Side-chain swaps in a nanobody modelled against a Vibrio lipoprotein

A binder at this site on a Vibrio lipoprotein faced a mixed surface. Aliphatic side chains, which favor burial, lay among glutamates and loop backbone, which need water or a hydrogen-bonding partner. All structures and outcomes described here came from computational prediction, and none was tested experimentally.

Target sequence: MDRPMKARFLLLLLVLAGCSDIVQSHYDNYQQAQADQLFERGWLPDVLPVSTTQIEVANDLDSNTSQGSFVIAEKEIAQFLSQLQPLETANQYRFESDNSVWIFTLEEAGKVRYQLSEYHSEMK

Starting nanobody sequence: EVKLVESGGGLVQPGGSLRLSCAASGSPFSLLTMGWYRQTPGKQRDLVADIQIVGRTNYGDSVKGRFTISRDNTKNTVYLQMNSLKPEDTAVYYCYGATYSNKEYWGQGTQVTVSS

Predicted complex (target, then binder):
Amino acid sequence: MDRPMKARFLLLLLVLAGCSDIVQSHYDNYQQAQADQLFERGWLPDVLPVSTTQIEVANDLDSNTSQGSFVIAEKEIAQFLSQLQPLETANQYRFESDNSVWIFTLEEAGKVRYQLSEYHSEMK
Amino acid sequence: EVKLVESGGGLVQPGGSLRLSCAASGSPFSLLTMGWYRQTPGKQRDLVADIQIVGRTNYGDSVKGRFTISRDNTKNTVYLQMNSLKPEDTAVYYCYGATYSNKEYWGQGTQVTVSS
Repeated sequence: MDRPMKARFLLLLLVLAGCSDIVQSHYDNYQQAQADQLFERGWLPDVLPVSTTQIEVANDLDSNTSQGSFVIAEKEIAQFLSQLQPLETANQYRFESDNSVWIFTLEEAGKVRYQLSEYHSEMK
Repeated sequence: EVKLVESGGGLVQPGGSLRLSCAASGSPFSLLTMGWYRQTPGKQRDLVADIQIVGRTNYGDSVKGRFTISRDNTKNTVYLQMNSLKPEDTAVYYCYGATYSNKEYWGQGTQVTVSS
């Protein structure tokens, strides 16, 4: 095992010899992400619709930040947003849990980018 | 593309009321933030009121308690009920819409004149 977190052993997409310890993961759908315990580990909160696809996660283990993207069906946008706090910009929303803060930015065709500025895990 | 058409402007005496309407087309209405801005000659557009996708409303300080924004998603229409109108409410009122990806659209404007 490279590190206690699984992220460093990303065989298919990433050169792990960089100056920072960034671990990238891709999930075709919500079910794959759940099976890999993405939400249980706390890098993304479990507010994504179960129909979500194309989940991209890049965790920076040196800075304890995360960023990435996913795609939700347009018919589920309103329900997704109802769980979040709207910001002044119409396409930006905030979610807080356990002192962690995610900013979601909605783009065309149901694409959502996210940024986690402070990773806080209480046993995740 | 979103198209916005305002109606309901006109001349009214101080203390009177008007109701503005804005019909939207070209995008799912329930996924639009809708609102109203107003502009007097030589000044920037000021927010009057908006209603967000999730139903939260915001009002400009000068209109709180007098104006009410509402929406009817079955008619693809946003409304601005303007009560207790004052001469300083005289302006061109623009319907505003923003998609969930923050593409912004504006109507042509409707004149509201509050004068004795």

Residues are numbered sequentially along each chain, not by an antibody scheme. In the starting model, the binder's Leu31 (CDR1) met target Ile77, while CDR2 covered target Leu81 and Pro86. In CDR3, Tyr100 lay against target Glu74, Ile77 and Leu106, Ser101 against Glu107 and Glu108, and Asn102 against Ala90 and Asn91. Every swap was made in the binder, and each candidate was built on and compared with the best design so far, called the template.

The first candidate combined T33W in CDR1 with K103R in CDR3 and was flagged for a predicted affinity gain. Thr33 had only grazed target Ala90, whereas the larger tryptophan lay against both Thr89 and Ala90. Lys103 had lacked a stable partner, but arginine formed a salt bridge with target Glu108. The binder's Asn102 also acquired a hydrogen bond to the Ala90 backbone. Either swap could have contributed, and both entered the template.

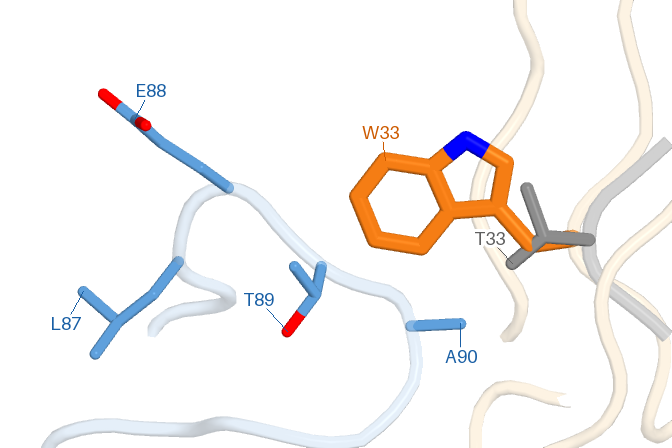
T33W near target Leu87, Glu88, Thr89 and Ala90, with the old side chain gray, the new one orange and target residues blue. These views use one predicted model apiece and draw its polar contacts as dashes; some don't hold up in repeat predictions, and the text doesn't count them.

The S101Y variant was predicted to bind the target better and became the template. Serine had touched target Glu107 and Glu108 and hydrogen-bonded to the latter. Tyrosine gave up that bond but kept both neighbors, so its broad ring may have covered their nonpolar stems more effectively.

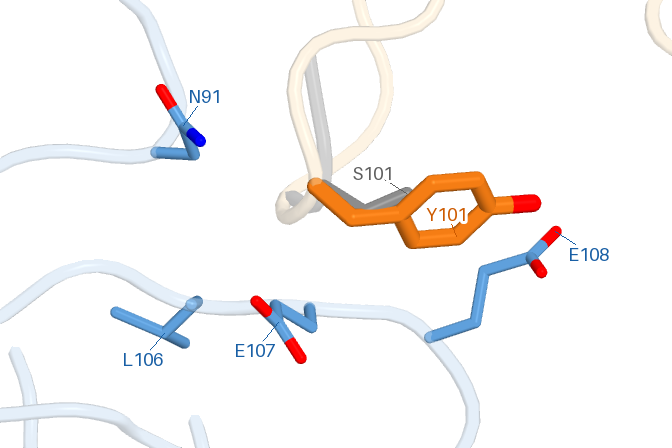
S101Y near target Asn91, Leu106, Glu107 and Glu108.

Variant W33T showed a large loss in computed affinity. Tryptophan had by now spanned target Glu88, Thr89 and Ala90, a loop with which the restored threonine held no lasting contact. The binder's Leu31 also lost touch with target Ala78. This reversion isolated position 33 and suggested that the indole's reach mattered, so Trp33 stayed.

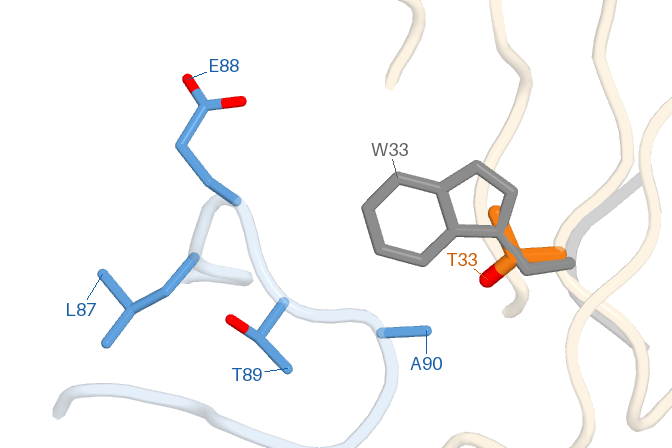
W33T near target Leu87, Glu88, Thr89 and Ala90.

The binder bearing Y100F was expected to engage the target far less tightly than the template. Tyr100 had rested against target Glu74, Ile77 and Leu106 while hydrogen-bonding to Glu74 and the backbone of Ala109 and Gly110. Phenylalanine lacks only the hydroxyl, yet the variant could not be placed reliably. The ring alone was apparently insufficient where the target offered polar partners.

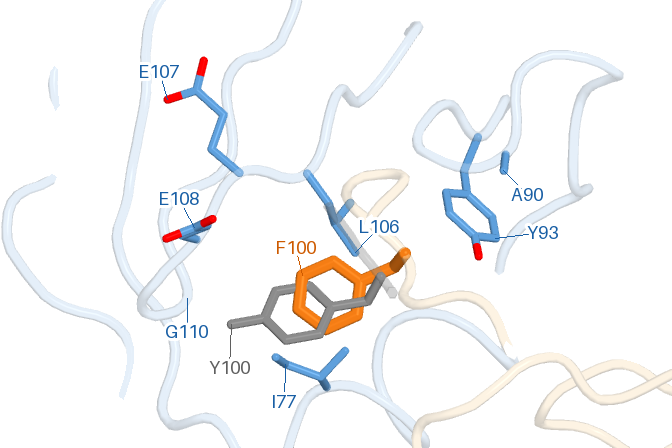
Y100F near target Ile77, Ala90, Tyr93, Leu106, Glu107, Glu108 and Gly110.

The effect of W33V with Y101L was to reduce predicted binding sharply. Aliphatic side chains replaced the rings that had covered target Glu88 to Ala90 and Glu107 to Glu108, and no dependable binding geometry emerged. Given the earlier reversion, losing Trp33 might have been enough, so leucine could not be judged separately.

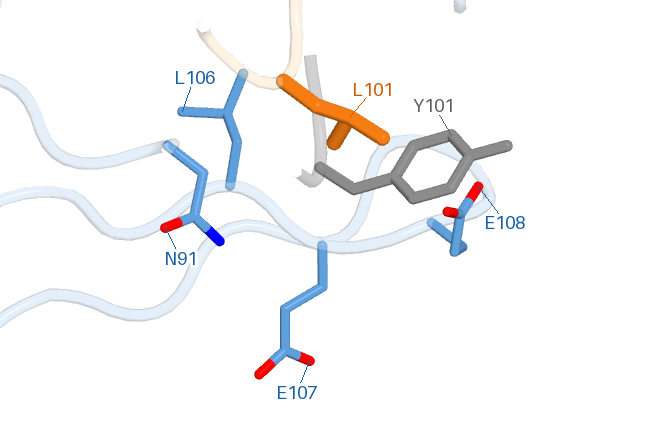
Y101L near target Asn91, Leu106, Glu107 and Glu108.

N102S drew a flag for a predicted affinity loss. Serine still touched target Asn91 but lacked the hydrogen bond that asparagine had made to the Ala90 backbone. The shorter side chain probably fitted this loop less well, and Asn102 was retained.

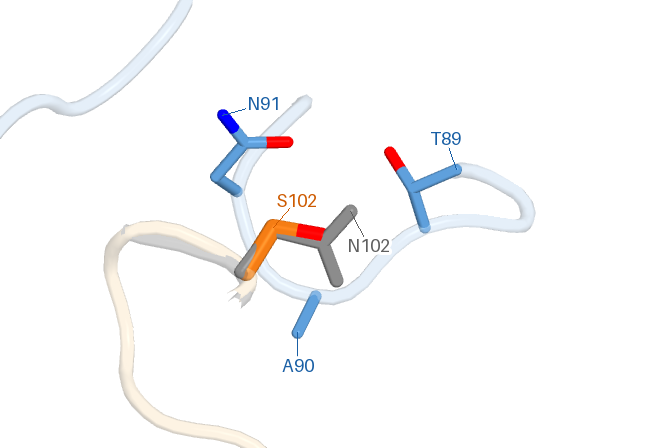
N102S near target Thr89, Ala90 and Asn91.

The variant with I53F and Y100Q was predicted to bind much worse. Ile53, in CDR2, had leaned on target Leu81, but the variant's position was too uncertain to assign new contacts. Glutamine can form hydrogen bonds, although it offers no ring to set against target Ile77 and Leu106. The bulkier Phe53 may also have contributed.

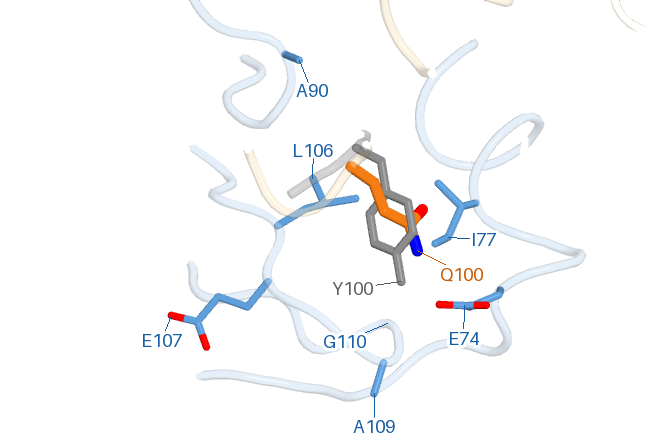
Y100Q, overlaid on the template's pose, near target Glu74, Ile77, Ala90, Leu106, Glu107, Ala109 and Gly110.

Pairing R56S with Y100W gave a large drop in modelled affinity. In CDR2, serine lost the contact that Arg56 had made with target Pro86. Tryptophan lay against target Ile77 and the stretch from Leu106 to Gly110, but made none of tyrosine's hydrogen bonds and no longer met Glu74. Extra aromatic surface seemed a poor substitute for those bonds, though the two swaps were not separated.

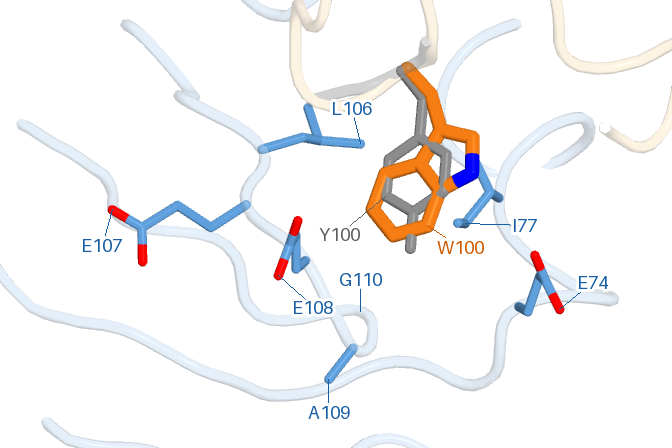
Y100W near target Glu74, Ile77, Leu106, Glu107, Glu108, Ala109 and Gly110.

The binder carrying Y100P was expected to hold the target far more weakly than the template, and its orientation was unresolved. Proline has neither the reach nor the hydroxyl that presumably linked tyrosine to target Glu74, Ala109 and Gly110. It may also have constrained the CDR3 backbone.

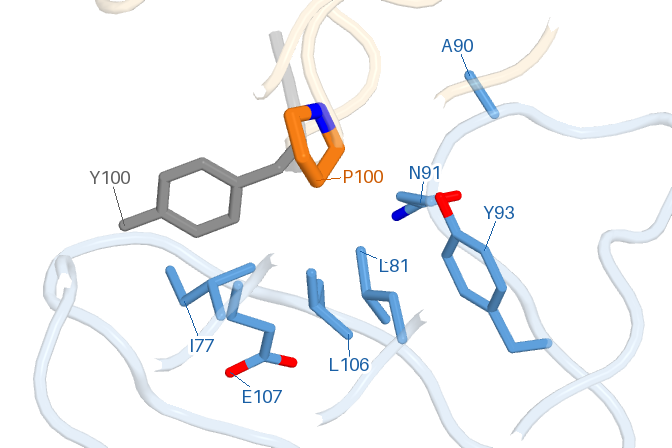
Y100P near target Ile77, Leu81, Ala90, Asn91, Tyr93, Leu106 and Glu107.

What I53L and Y101H did together was greatly weaken predicted binding. Leucine shifted the branch point of the side chain facing target Leu81, while histidine offered a smaller, more polar ring at the position beside Glu107 and Glu108. With no trustworthy placement of the variant, the contacts could not explain why such modest changes cost so much.

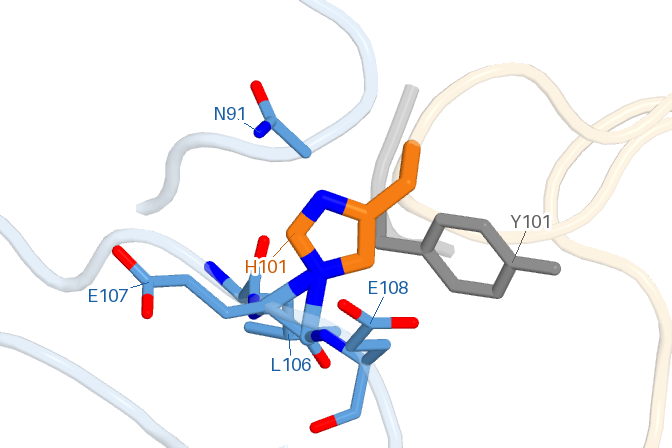
Y101H near target Asn91, Leu106, Glu107 and Glu108.

The combination of I53F and N102T was flagged for a large predicted affinity loss, and the complex was again poorly defined. Phenylalanine might have crowded target Leu81, and threonine, like serine, might have been too short to reproduce asparagine's bond to the Ala90 backbone. Neither explanation was tested alone.

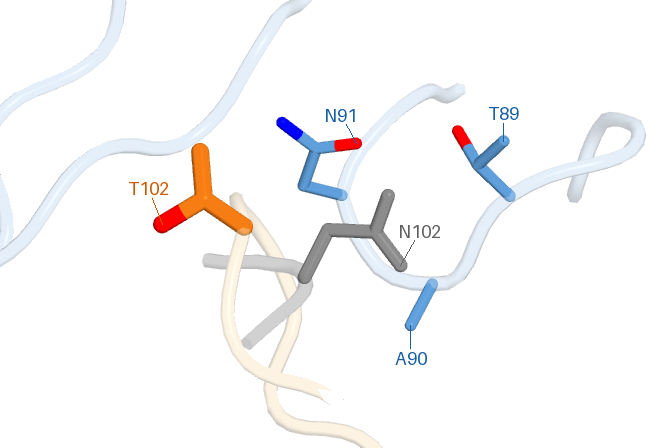
N102T, overlaid on the template's pose, near target Thr89, Ala90 and Asn91.

The variant with R56Y and A98V was predicted to bind better. Tyrosine kept arginine's contact with target Pro86, offering the flat aromatic face that often suits a proline ring. In CDR3, valine rested firmly on target Ala90, which alanine had only brushed. The binder's Gln52 lost its contact with Pro86. Better nonpolar fit at either position could account for the gain, and both swaps were carried into the template.

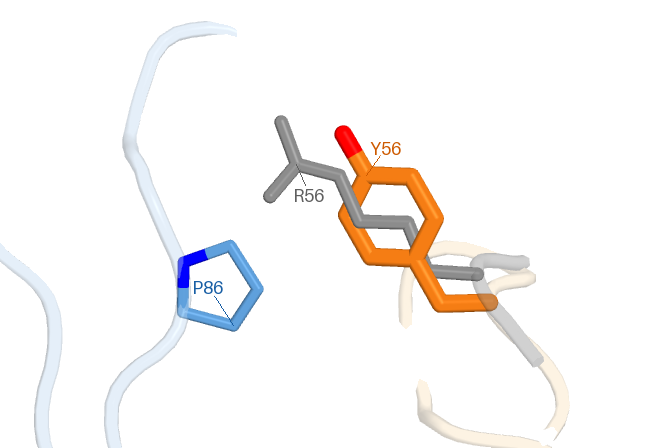
R56Y beside target Pro86.

Variant Y100S, assessed against this new template, suffered a large loss in computed affinity and found no well-defined pose. Serine kept a hydroxyl but held it close to the backbone. It probably could neither reach tyrosine's polar partners nor cover target Ile77 and Leu106.

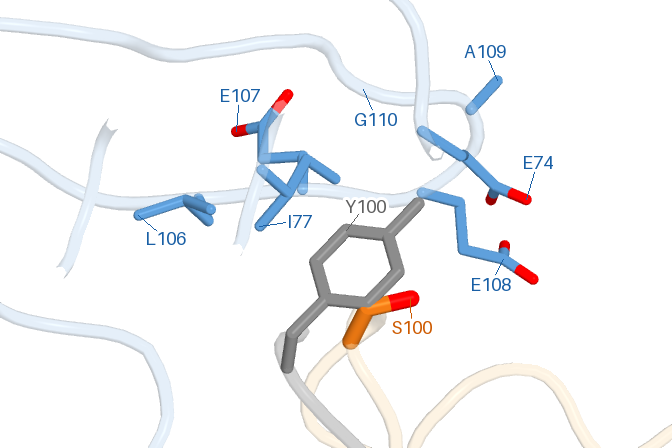
Y100S, overlaid on the template's pose, near target Glu74, Ile77, Leu106, Glu107, Glu108, Ala109 and Gly110.

The binder bearing V54A and R103H was expected to engage the target much less tightly. Val54, in CDR2, had bridged target Leu81 and Pro86, whereas alanine only skimmed Leu81 and Ser82. Arg103 no longer held its salt bridge in this template, and histidine likewise found no stable partner. The contacts therefore pointed toward lost hydrophobic bulk at position 54, without excluding an effect of R103H.

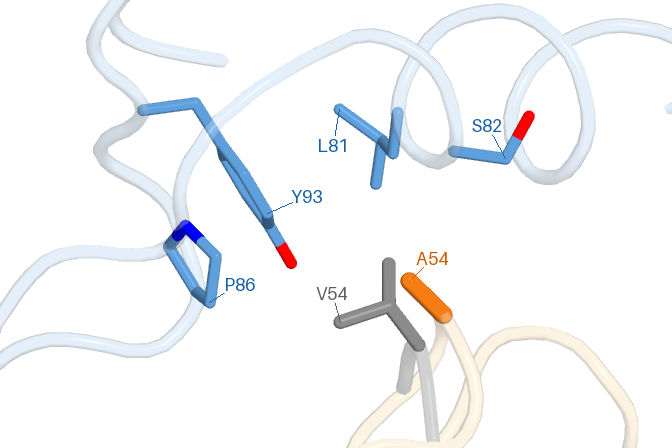
V54A near target Leu81, Ser82, Pro86 and Tyr93.

The joint effect of Y101F and N102S was to reduce predicted binding. Phenylalanine still lay against target Glu107 and Glu108, serine still touched Asn91, and the binder's Gln52 regained Pro86. Asn102 had already lost its bond to Ala90 in this template, so the contacts did not explain the decline. Because N102S alone had been unfavorable earlier, the cost of Y101F, if any, remained unclear.

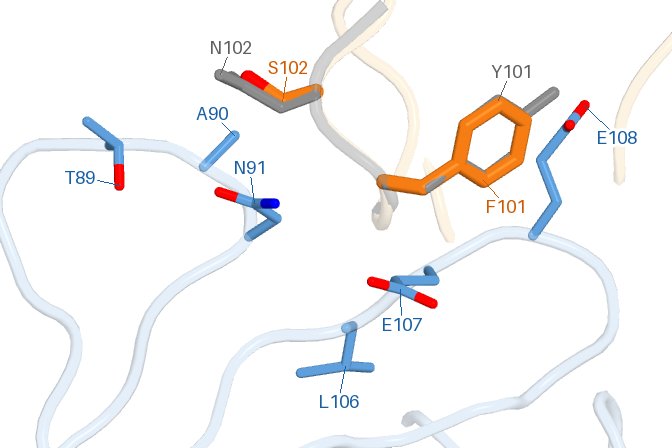
Y101F and N102S near target Thr89, Ala90, Asn91, Leu106, Glu107 and Glu108.

Y100L with Y101N raised a flag for a large predicted affinity loss, and no credible arrangement was obtained. Leucine offered hydrophobic bulk but no side-chain hydrogen bond for target Glu74, while asparagine removed the ring that had covered Glu107 and Glu108. Either change could have been responsible.

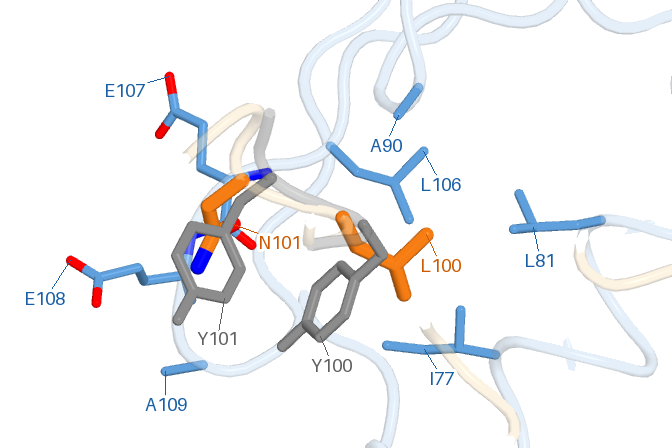
Y100L and Y101N, overlaid on the template's pose, near target Ile77, Leu81, Ala90, Leu106, Glu107, Glu108 and Ala109.

The Y100R variant was predicted to bind far worse, and its placement was uncertain. Arginine could in principle have paired with target Glu74, but a flexible, charged side chain was probably a poor replacement for tyrosine's rigid ring beside Ile77 and Leu106.

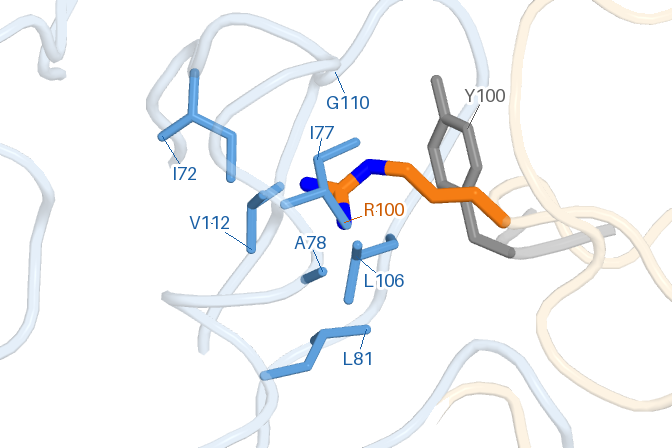
Y100R, overlaid on the template's pose, near target Ile72, Ile77, Ala78, Leu81, Leu106, Gly110 and Val112.

The best design overall carried T33W, R56Y, A98V, S101Y and K103R. It was predicted to bind far better than the starting nanobody, and its interface was modelled with confidence.

Final nanobody sequence: EVKLVESGGGLVQPGGSLRLSCAASGSPFSLLWMGWYRQTPGKQRDLVADIQIVGYTNYGDSVKGRFTISRDNTKNTVYLQMNSLKPEDTAVYYCYGVTYYNREYWGQGTQVTVSS

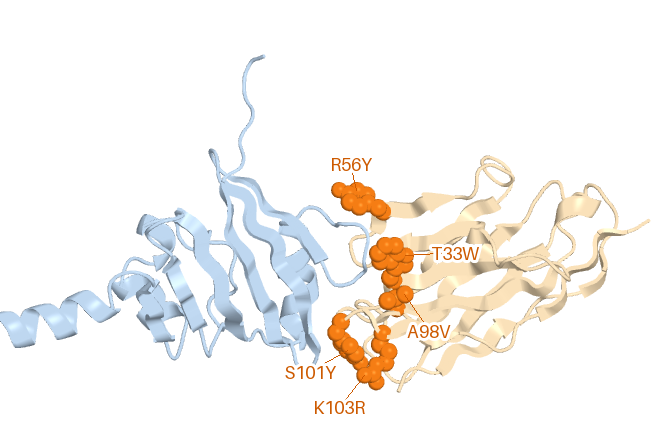
The whole final complex, with the target pale blue, the binder pale orange and side chains that differ from the start shown as orange spheres.

The predictions most clearly favored tyrosine at binder position 100, combining a ring against target Ile77 and Leu106 with hydrogen bonds to Glu74 and the backbone of Ala109 and Gly110. They also favored tryptophan at 33 across the target's Glu88 to Ala90 loop, tyrosine over serine at 101 beside Glu107 and Glu108, and asparagine over serine at 102 beside Asn91.

Support for the remaining positions came only from paired swaps. The preferred binder residues were Ile53 and Val54 near target Leu81, Tyr56 on Pro86 and Val98 on Ala90. Arg103 was retained without a lasting contact, and Leu31, which met target Ile77 and Ala78, was never varied. The predictions argued against replacing Tyr100, even with phenylalanine, against shrinking Trp33 or Asn102, and, less certainly, against altering Ile53 or trimming Val54.